A phenylalanine on a helix near the target's C-terminus stood out at this site, ringed by side chains from several parts of the starting design. The target was a BlaI/MecI/CopY family transcriptional regulator from Pseudobutyrivibrio, and the binder was a 93-residue miniprotein with four helices. Every structure and binding effect described here was computed, not measured.

Target sequence: MKKRRELKTREEALMNFLWKKAEPMTPNEMASELSEEGWSNVTVYKIVQALSEEGYLEIDSFEKAAKTYARRLVPSITKEEYYAGLLINKGFGSDAIAELTASFIGANKLKEKDKNQKVISKLEEVINQLKGEK

Starting design: SELEKAMEDLKKASKDAFDKGLADDAADKLIAAQRRVFEVAGIPEDSINKFLGIFKNFVRDFKSTMKNDGNSEEVEKVLIKFKEDLVPLFKAQ

This is the structural model for those sequences.
């Protein structure tokens, strides 16, 4: 998975709107639907631009407009990929799974109680980092 | 050694699975890699099944959250449950 900066609160909300919508949308269509949820058009366009610049959105197709074409945009990664990547960035990735597995072996075969606490504490740290990002 | 190779294979399978958002095939390969490490290490089958059952529940819960209205808060709850399930398993060893 390519590393991207973490989504800010409103950016995450917009991406979740698009992941749930599950179809390409122009920025104008997004703004129209999100206005019913209290989003200003200016906020929607600003966030769409930021997400496009960060590589979270890509062009699916173009829709004819007056003298030009409007971009129909889709998320460039899946919801699953984003949130799994978030876990990796917080330290719950390939090394963490291997450490967890090794700790269970130690608990079962080697009775290494200190290692058990360190791994459980590491999971707690990842959980706390997720909380702190809010 | 055989254990070292199994551990290296596990790290690769874990990276691949998380890079792919825990997609079914990659998650299955990760779980298989975990089982192989436990088997090479001589962990009893019953203990292996208990650990992997908890891990499979974590994967299932993560994917369910993705299908629903999940965000970082819901992913946090999935990790809390995973930790809570693991603690008594580790203490029982």

That phenylalanine, F104, belonged to a long nonpolar surface that included target residues Y83, L87, F92, I97, L100 and I127. Mutations always refer to the binder, and each mutant was built from, and compared with, the best design so far.

The first mutant combined G21V, A41Y, S47I and F58H, and it ranked far worse than the start. No reliable bound arrangement emerged. Binder G21 had grazed target E80, E81 and A84, while A41, S47 and F58 had met target I105, F104 and F92, respectively. Enlarging three small residues may have crowded the interface, and histidine made a nonpolar contact more polar, but the effects could not be separated.

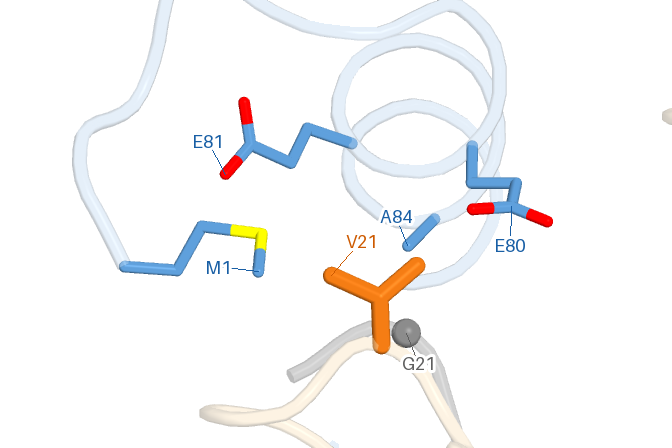
G21V is shown near target M1, E80, E81 and A84, with the old side chain gray, the new one orange and target residues blue. Here and below, any dashes link polar atoms that lie close in one sampled model; the text goes by what most predictions agree on, which may be fewer bonds.

F18I with L79F ranked about the same, so the start was retained. In helix 1, isoleucine kept target I88 and I97 but gave up L87 and F92. In helix 4, phenylalanine held those two and traded target I127 for K90 and L130. Both positions stayed hydrophobic, which may explain the tolerance.

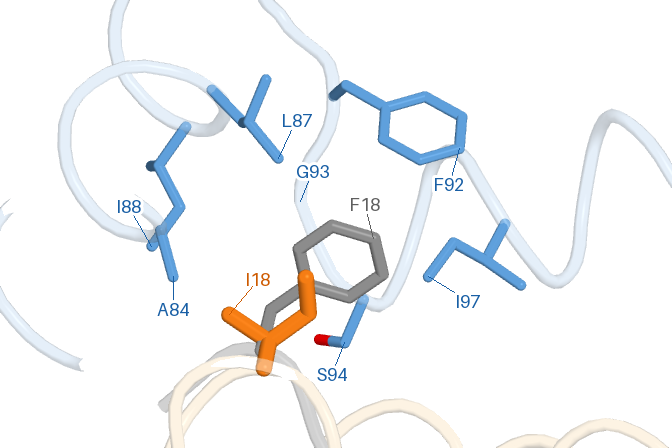
F18I is shown with target L87, I88, F92 and I97.

S14E, K20N, I43M and S72K together were predicted to bind more tightly, and all were carried forward. Serine 14 had rested against target S94 and I97; glutamate hydrogen-bonded to the backbone of target A96, I97 and A98, despite the like charge of D95 nearby. A carboxylate suits the free amide groups at the start of a helix. The loop methionine added target F104 to isoleucine's contacts, and lysine 72 added a salt bridge to target E6 and contact with L86 and L130. Binder position 20, previously just within reach of target E81, made no lasting contact. No single mutation could be credited.

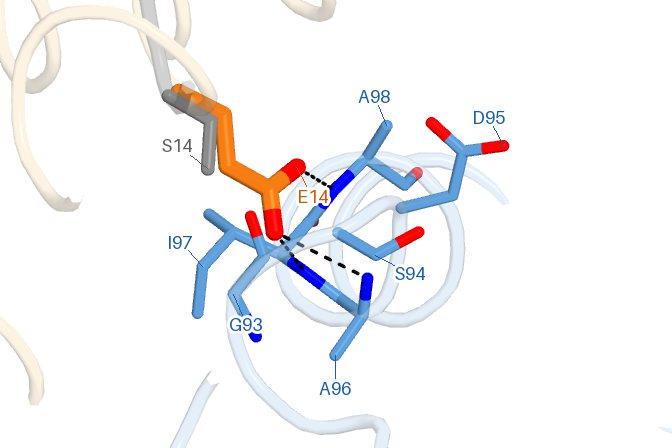
S14E is shown beside target D95, A96, I97 and A98.

The mutant carrying F38I and L79I underperformed in silico and was dropped. Position 38, in binder helix 2, kept target T101 but lost F104 and I105. Position 79 kept target L87 and F92 but lost V126 and I127. Isoleucine, which branches close to the backbone, probably lacked the reach of either original residue.

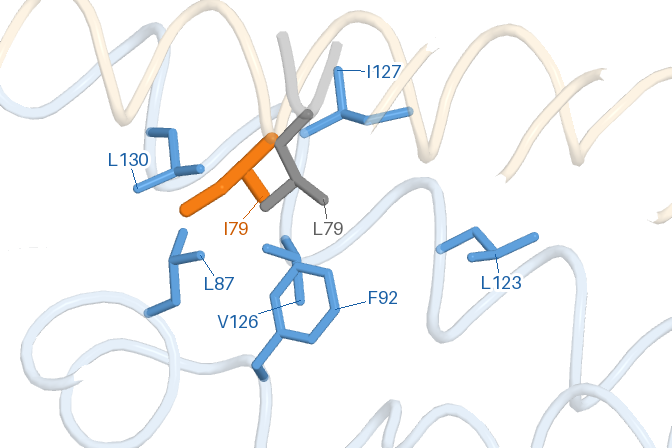
L79I is shown with target L87, F92, V126 and I127.

G42D plus Q93L left the ranking essentially unchanged, and neither was adopted. The aspartate lost the loop glycine's backbone hydrogen bond to target K109. At the binder's C-terminus, leucine gave up hydrogen bonds to target N108 and K111 but still lay against F104, A107 and N108, suggesting that nonpolar contact could stand in for them.

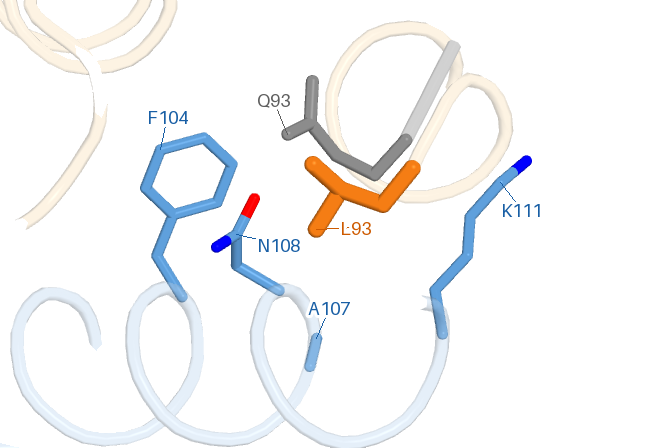
Q93L is shown with target F104, A107, N108 and K111.

T65Y, alone in helix 3, ranked worse and was discarded. Threonine had only brushed target K79, and tyrosine found no stable partner. Elsewhere, the salt bridge from binder E76 to target K131 disappeared, but the local contacts did not explain the decline.

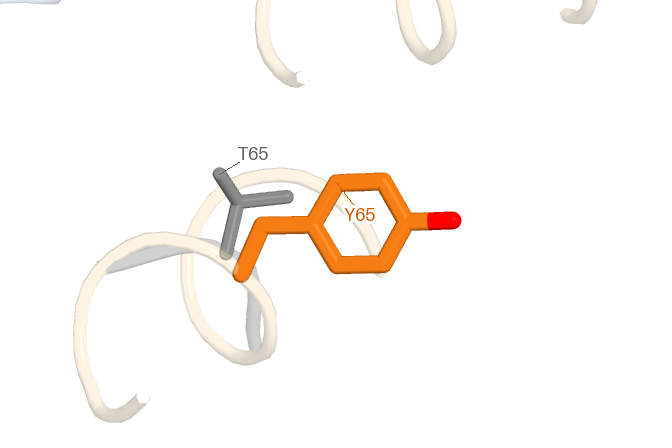
T65Y is shown with no target residue close enough to draw.

A mutant with F18M, E76D, L86E and F90G was predicted to bind much more weakly and was rejected. Glycine removed the ring that had met target S103, F104 and N116, and glutamate put a charge against the hydrophobic target L100. Both were plausible costs. Methionine 18 shifted from target I97 toward A84 and L87, while aspartate 76 swapped a salt bridge with target K131 for one with K90.

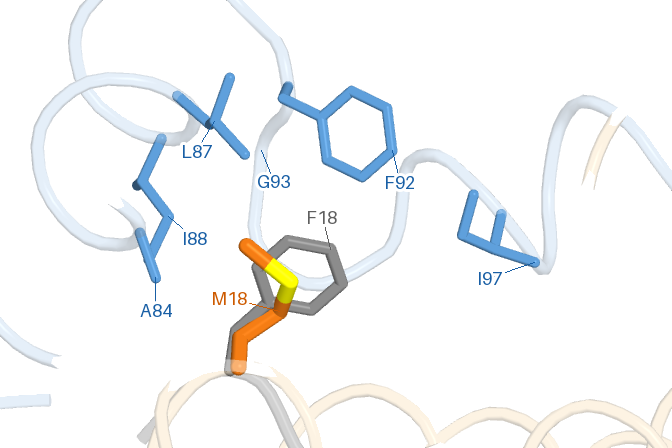
F18M is shown among target A84, L87, I88, F92 and I97.

M7H and Q93K ranked worse together, leaving the best design so far in place. Histidine preserved the helix 1 contact with target A98. Lysine, however, lost glutamine's hydrogen bonds and its contact with target F104 and A107, remaining only faintly near N108. Its charge may have been unwelcome close to target K109 and K111.

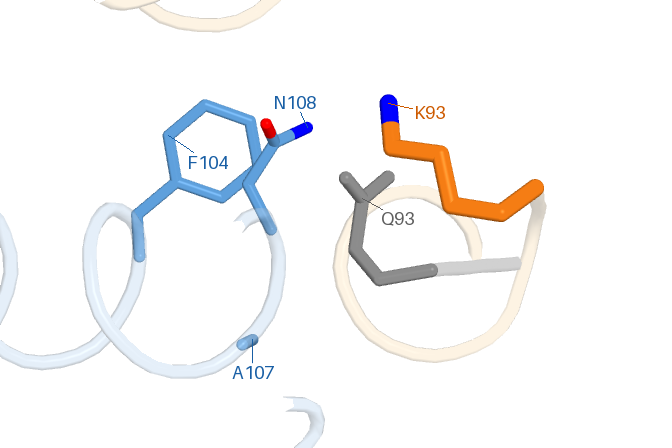
Q93K is shown with target F104, A107 and N108.

K83L with V87I outperformed the best design so far in silico and took its place. In helix 4, lysine had stretched across target I120, L123 and I127 to a salt bridge with E124; leucine sat against V126 and I127. Position 87 moved from target I120 to L123. A more hydrophobic face probably suited this aliphatic target helix enough to outweigh the lost salt bridge, although neither mutation was tested alone.

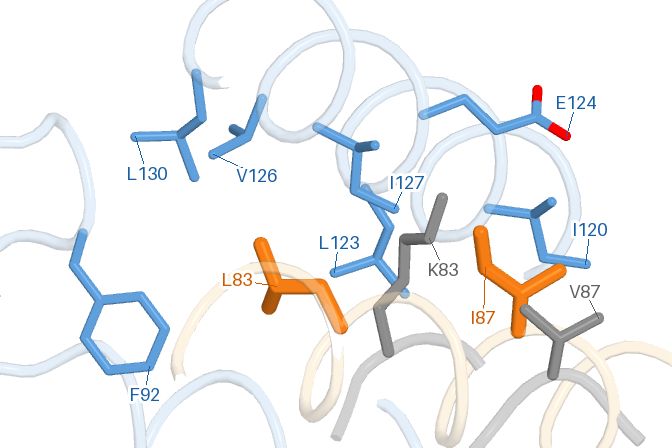
K83L and V87I are shown with target I120, L123, E124, V126 and I127.

F58Y on its own was predicted to bind more tightly and was kept. Both rings touched target L87, and the hydroxyl made no identified bond to the target. Binder loop residues N68, D69 and G70 gained contacts with target K79 and N16, so the benefit may have been indirect, through a small change in seating.

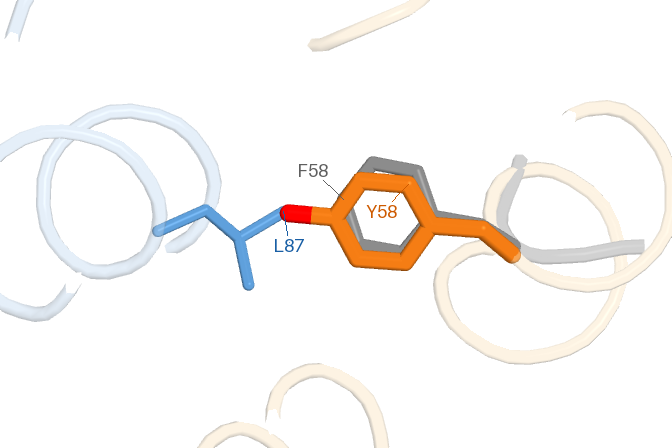
F58Y is shown next to target L87.

Pairing D19Y with E84Y gave a mutant that ranked worse and was set aside. Tyrosine 19 added target I88 to the existing M1 contact. Tyrosine 84 stayed against target I127 but lost glutamate's salt bridge to K131. Binder S47 and N68 also lost hydrogen bonds, and the extra aromatic surface apparently did not compensate.

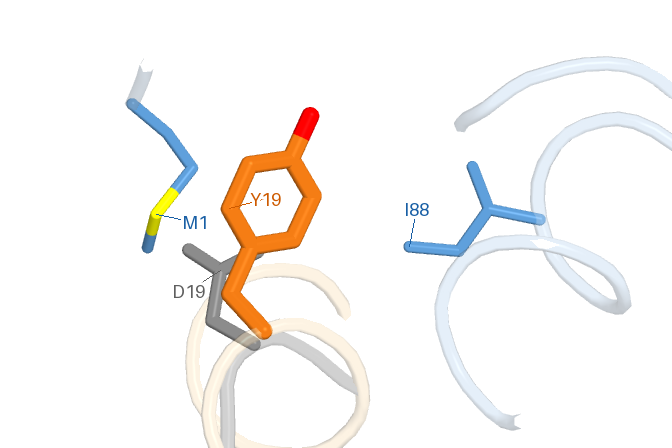
D19Y is shown with target M1 and I88.

M43L and E84K made no clear difference to the ranking and were not retained. Leucine matched methionine's contacts with target F104, I105, N108 and K109. Lysine still touched target I127 but now faced K131 with a like charge. That salt bridge therefore seemed dispensable, and an incomplete explanation for the preceding result.

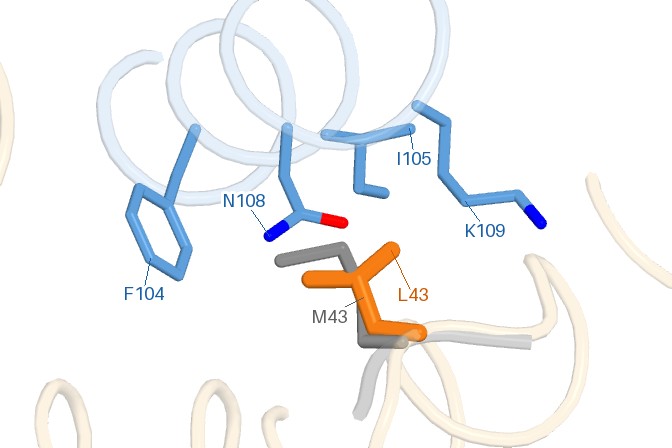
M43L is shown with target F104, I105, N108 and K109.

The combination of F18R, F51D, N71H and V75L underperformed badly in silico and was abandoned. The binder shifted on the target. Arginine lost the ring's contacts with target A84, L87, I88 and I97, and aspartate lost L100 and nearly left F104. Charges at these two hydrophobic anchors probably outweighed histidine's new hydrogen bonds to target E6 and E12 and leucine's added contact with target L86 and K90.

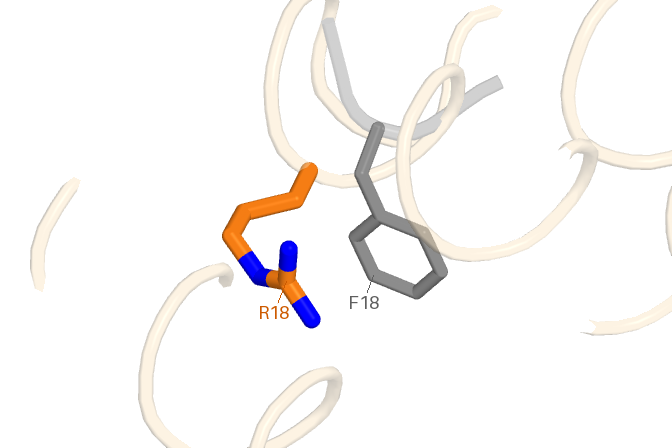
F18R is shown with the old binder laid onto the new pose and no target residue close enough to draw.

Predicted binding was weaker for M66V with L89K, so neither was kept. Valine preserved methionine's contacts with target K79, E80 and Y83 at the end of binder helix 3. Lysine 89 largely withdrew from target F104, which binder S47 also lost. Placing a charge beside that ring was the likelier cause.

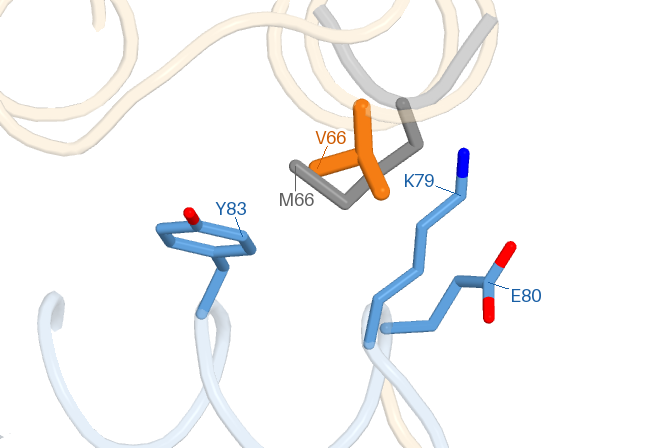
M66V is shown with target K79, E80 and Y83.

The single mutation F62Y ranked far worse and was rejected. Phenylalanine in helix 3 had nestled among target E80, Y83, A84 and L87. Tyrosine hydrogen-bonded to the backbone of E80 and A84 but lost L87, and binder M66 and N68 lost their backbone bonds to target K79. The pocket probably could not take a hydroxyl without displacing the surrounding contacts.

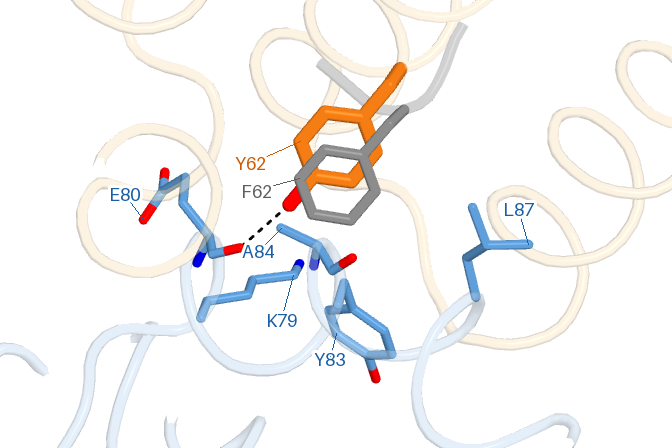
F62Y is shown with target K79, E80, Y83, A84 and L87.

E14S with Q93N was predicted to bind far more weakly and was not carried forward. Serine replaced glutamate's hydrogen bonds to the backbone of target A96, I97 and A98 with bonding to that of S94. Asparagine kept its hydrogen bond to target N108 but no longer reached F104. The result was consistent with glutamate's helix cap mattering, though both side chains had been shortened.

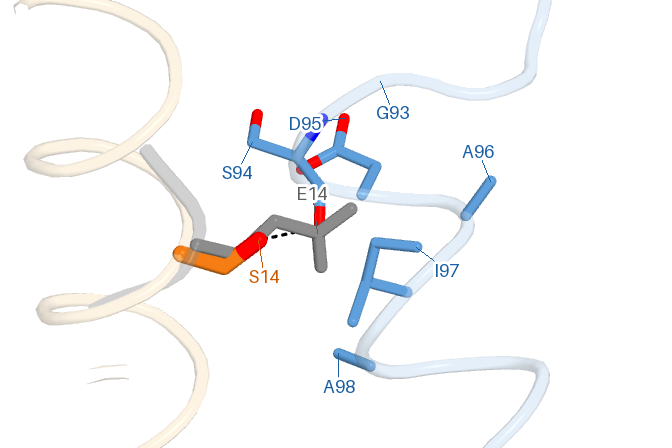
E14S is shown with target S94, D95, A96, I97 and A98.

A mutant bearing E14D, Y58F, L79F and Q93N ranked worse, and the best design so far stood. Aspartate preserved the backbone hydrogen bonds, perhaps explaining a milder decline than with serine. Phenylalanine 58 still touched target L87 but undid an earlier gain, phenylalanine 79 traded target K90 for L87, and asparagine 93 lost target F104 and N108.

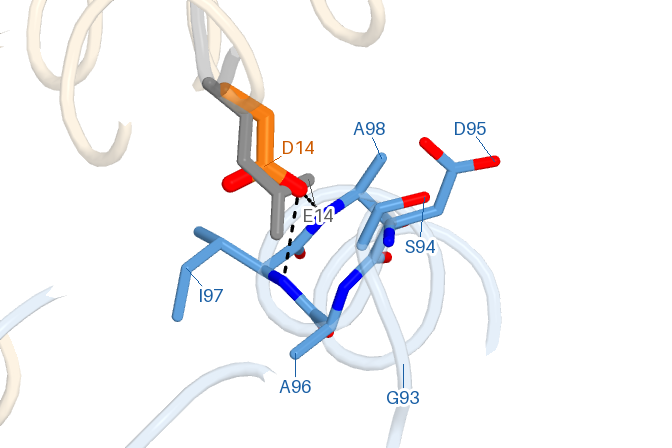
E14D is shown with target D95, A96, I97 and A98.

With L10I, K15R, M66L and I80T, predicted binding was about level, and the mutations were not adopted. Isoleucine 10 kept target A98 and T101, and leucine 66 kept target K79, E80 and Y83, as expected of conservative swaps. Position 15 stayed peripheral, moving from target M1 toward S94. Threonine 80 loosened contact with target L130 and K131 at no evident net cost.

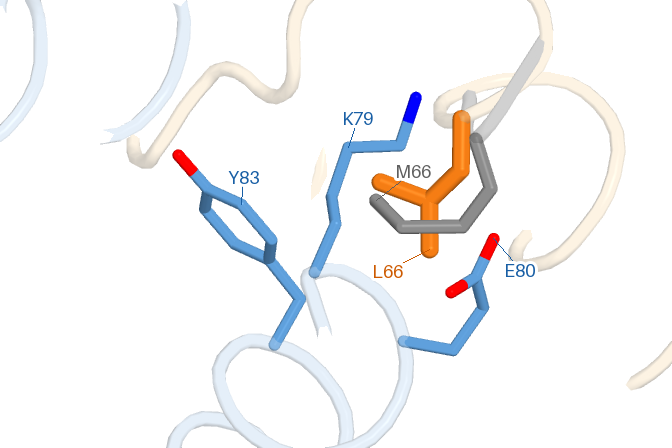
M66L is shown with target K79, E80 and Y83.

F18E, M43I, D69S and L83I together ranked far worse and were discarded. Glutamate retained only target I88 from the ring's hydrophobic patch, isoleucine 43 lost target F104, and serine 69 lost target N16 and a salt bridge to K20. Isoleucine 83 added target F92 and L123. The charge at position 18 was a plausible culprit, but it was not isolated.

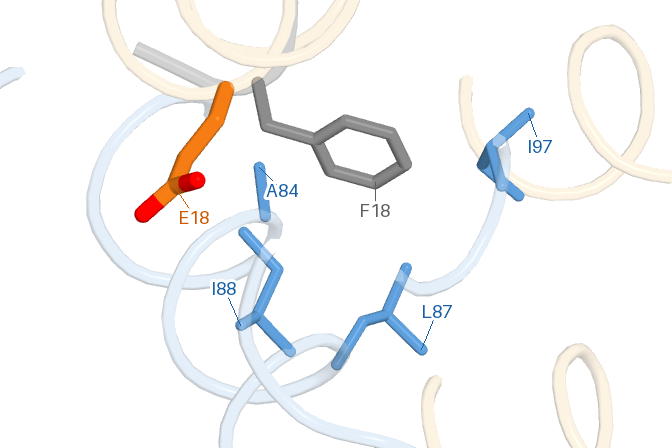
F18E is shown with target A84, L87, I88 and I97.

The best design overall was the one completed by F58Y, which also carried S14E, K20N, I43M, S72K, K83L and V87I. It ranked far better than the start, with a confidently predicted interface.

Final design: SELEKAMEDLKKAEKDAFDNGLADDAADKLIAAQRRVFEVAGMPEDSINKFLGIFKNYVRDFKSTMKNDGNKEEVEKVLIKFLEDLIPLFKAQ

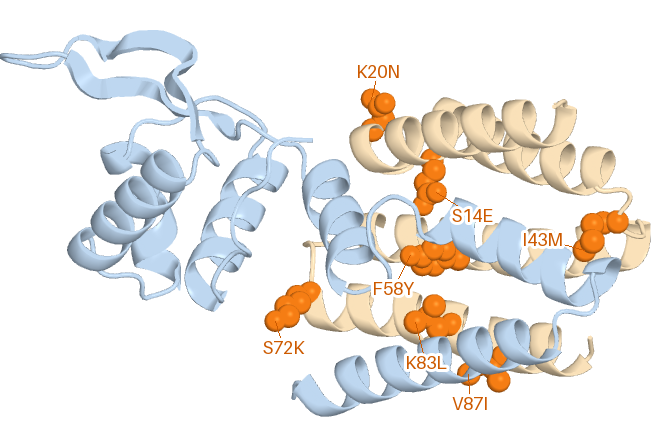
The final complex is shown with the target pale blue, the binder pale orange and side chains that differ from the start as orange spheres.

The predictions favored broad hydrophobic coverage of this target. Around target L100 and F104, that meant binder F38, F51, L86, L89 and F90, with methionine or leucine at 43 and glutamine or leucine at 93. The target patch from Y83 to I88 suited phenylalanine at binder 62, tyrosine at 58 and a hydrophobic residue such as phenylalanine or isoleucine at 18. Target L123, V126 and I127 suited aliphatic residues at binder 83 and 87. Among polar contacts, the predictions favored a carboxylate at binder 14 capping the target helix at A96, and the gain that brought it also included lysine 72 beside target E6.

They disfavored tyrosine at binder 62 and 65, the clearest warnings because each was tested alone. Less certainly, since these came in combinations, they disfavored charges at binder 18, 51, 86 and 89, lysine at 93, and shorter side chains that gave up contact with target F104.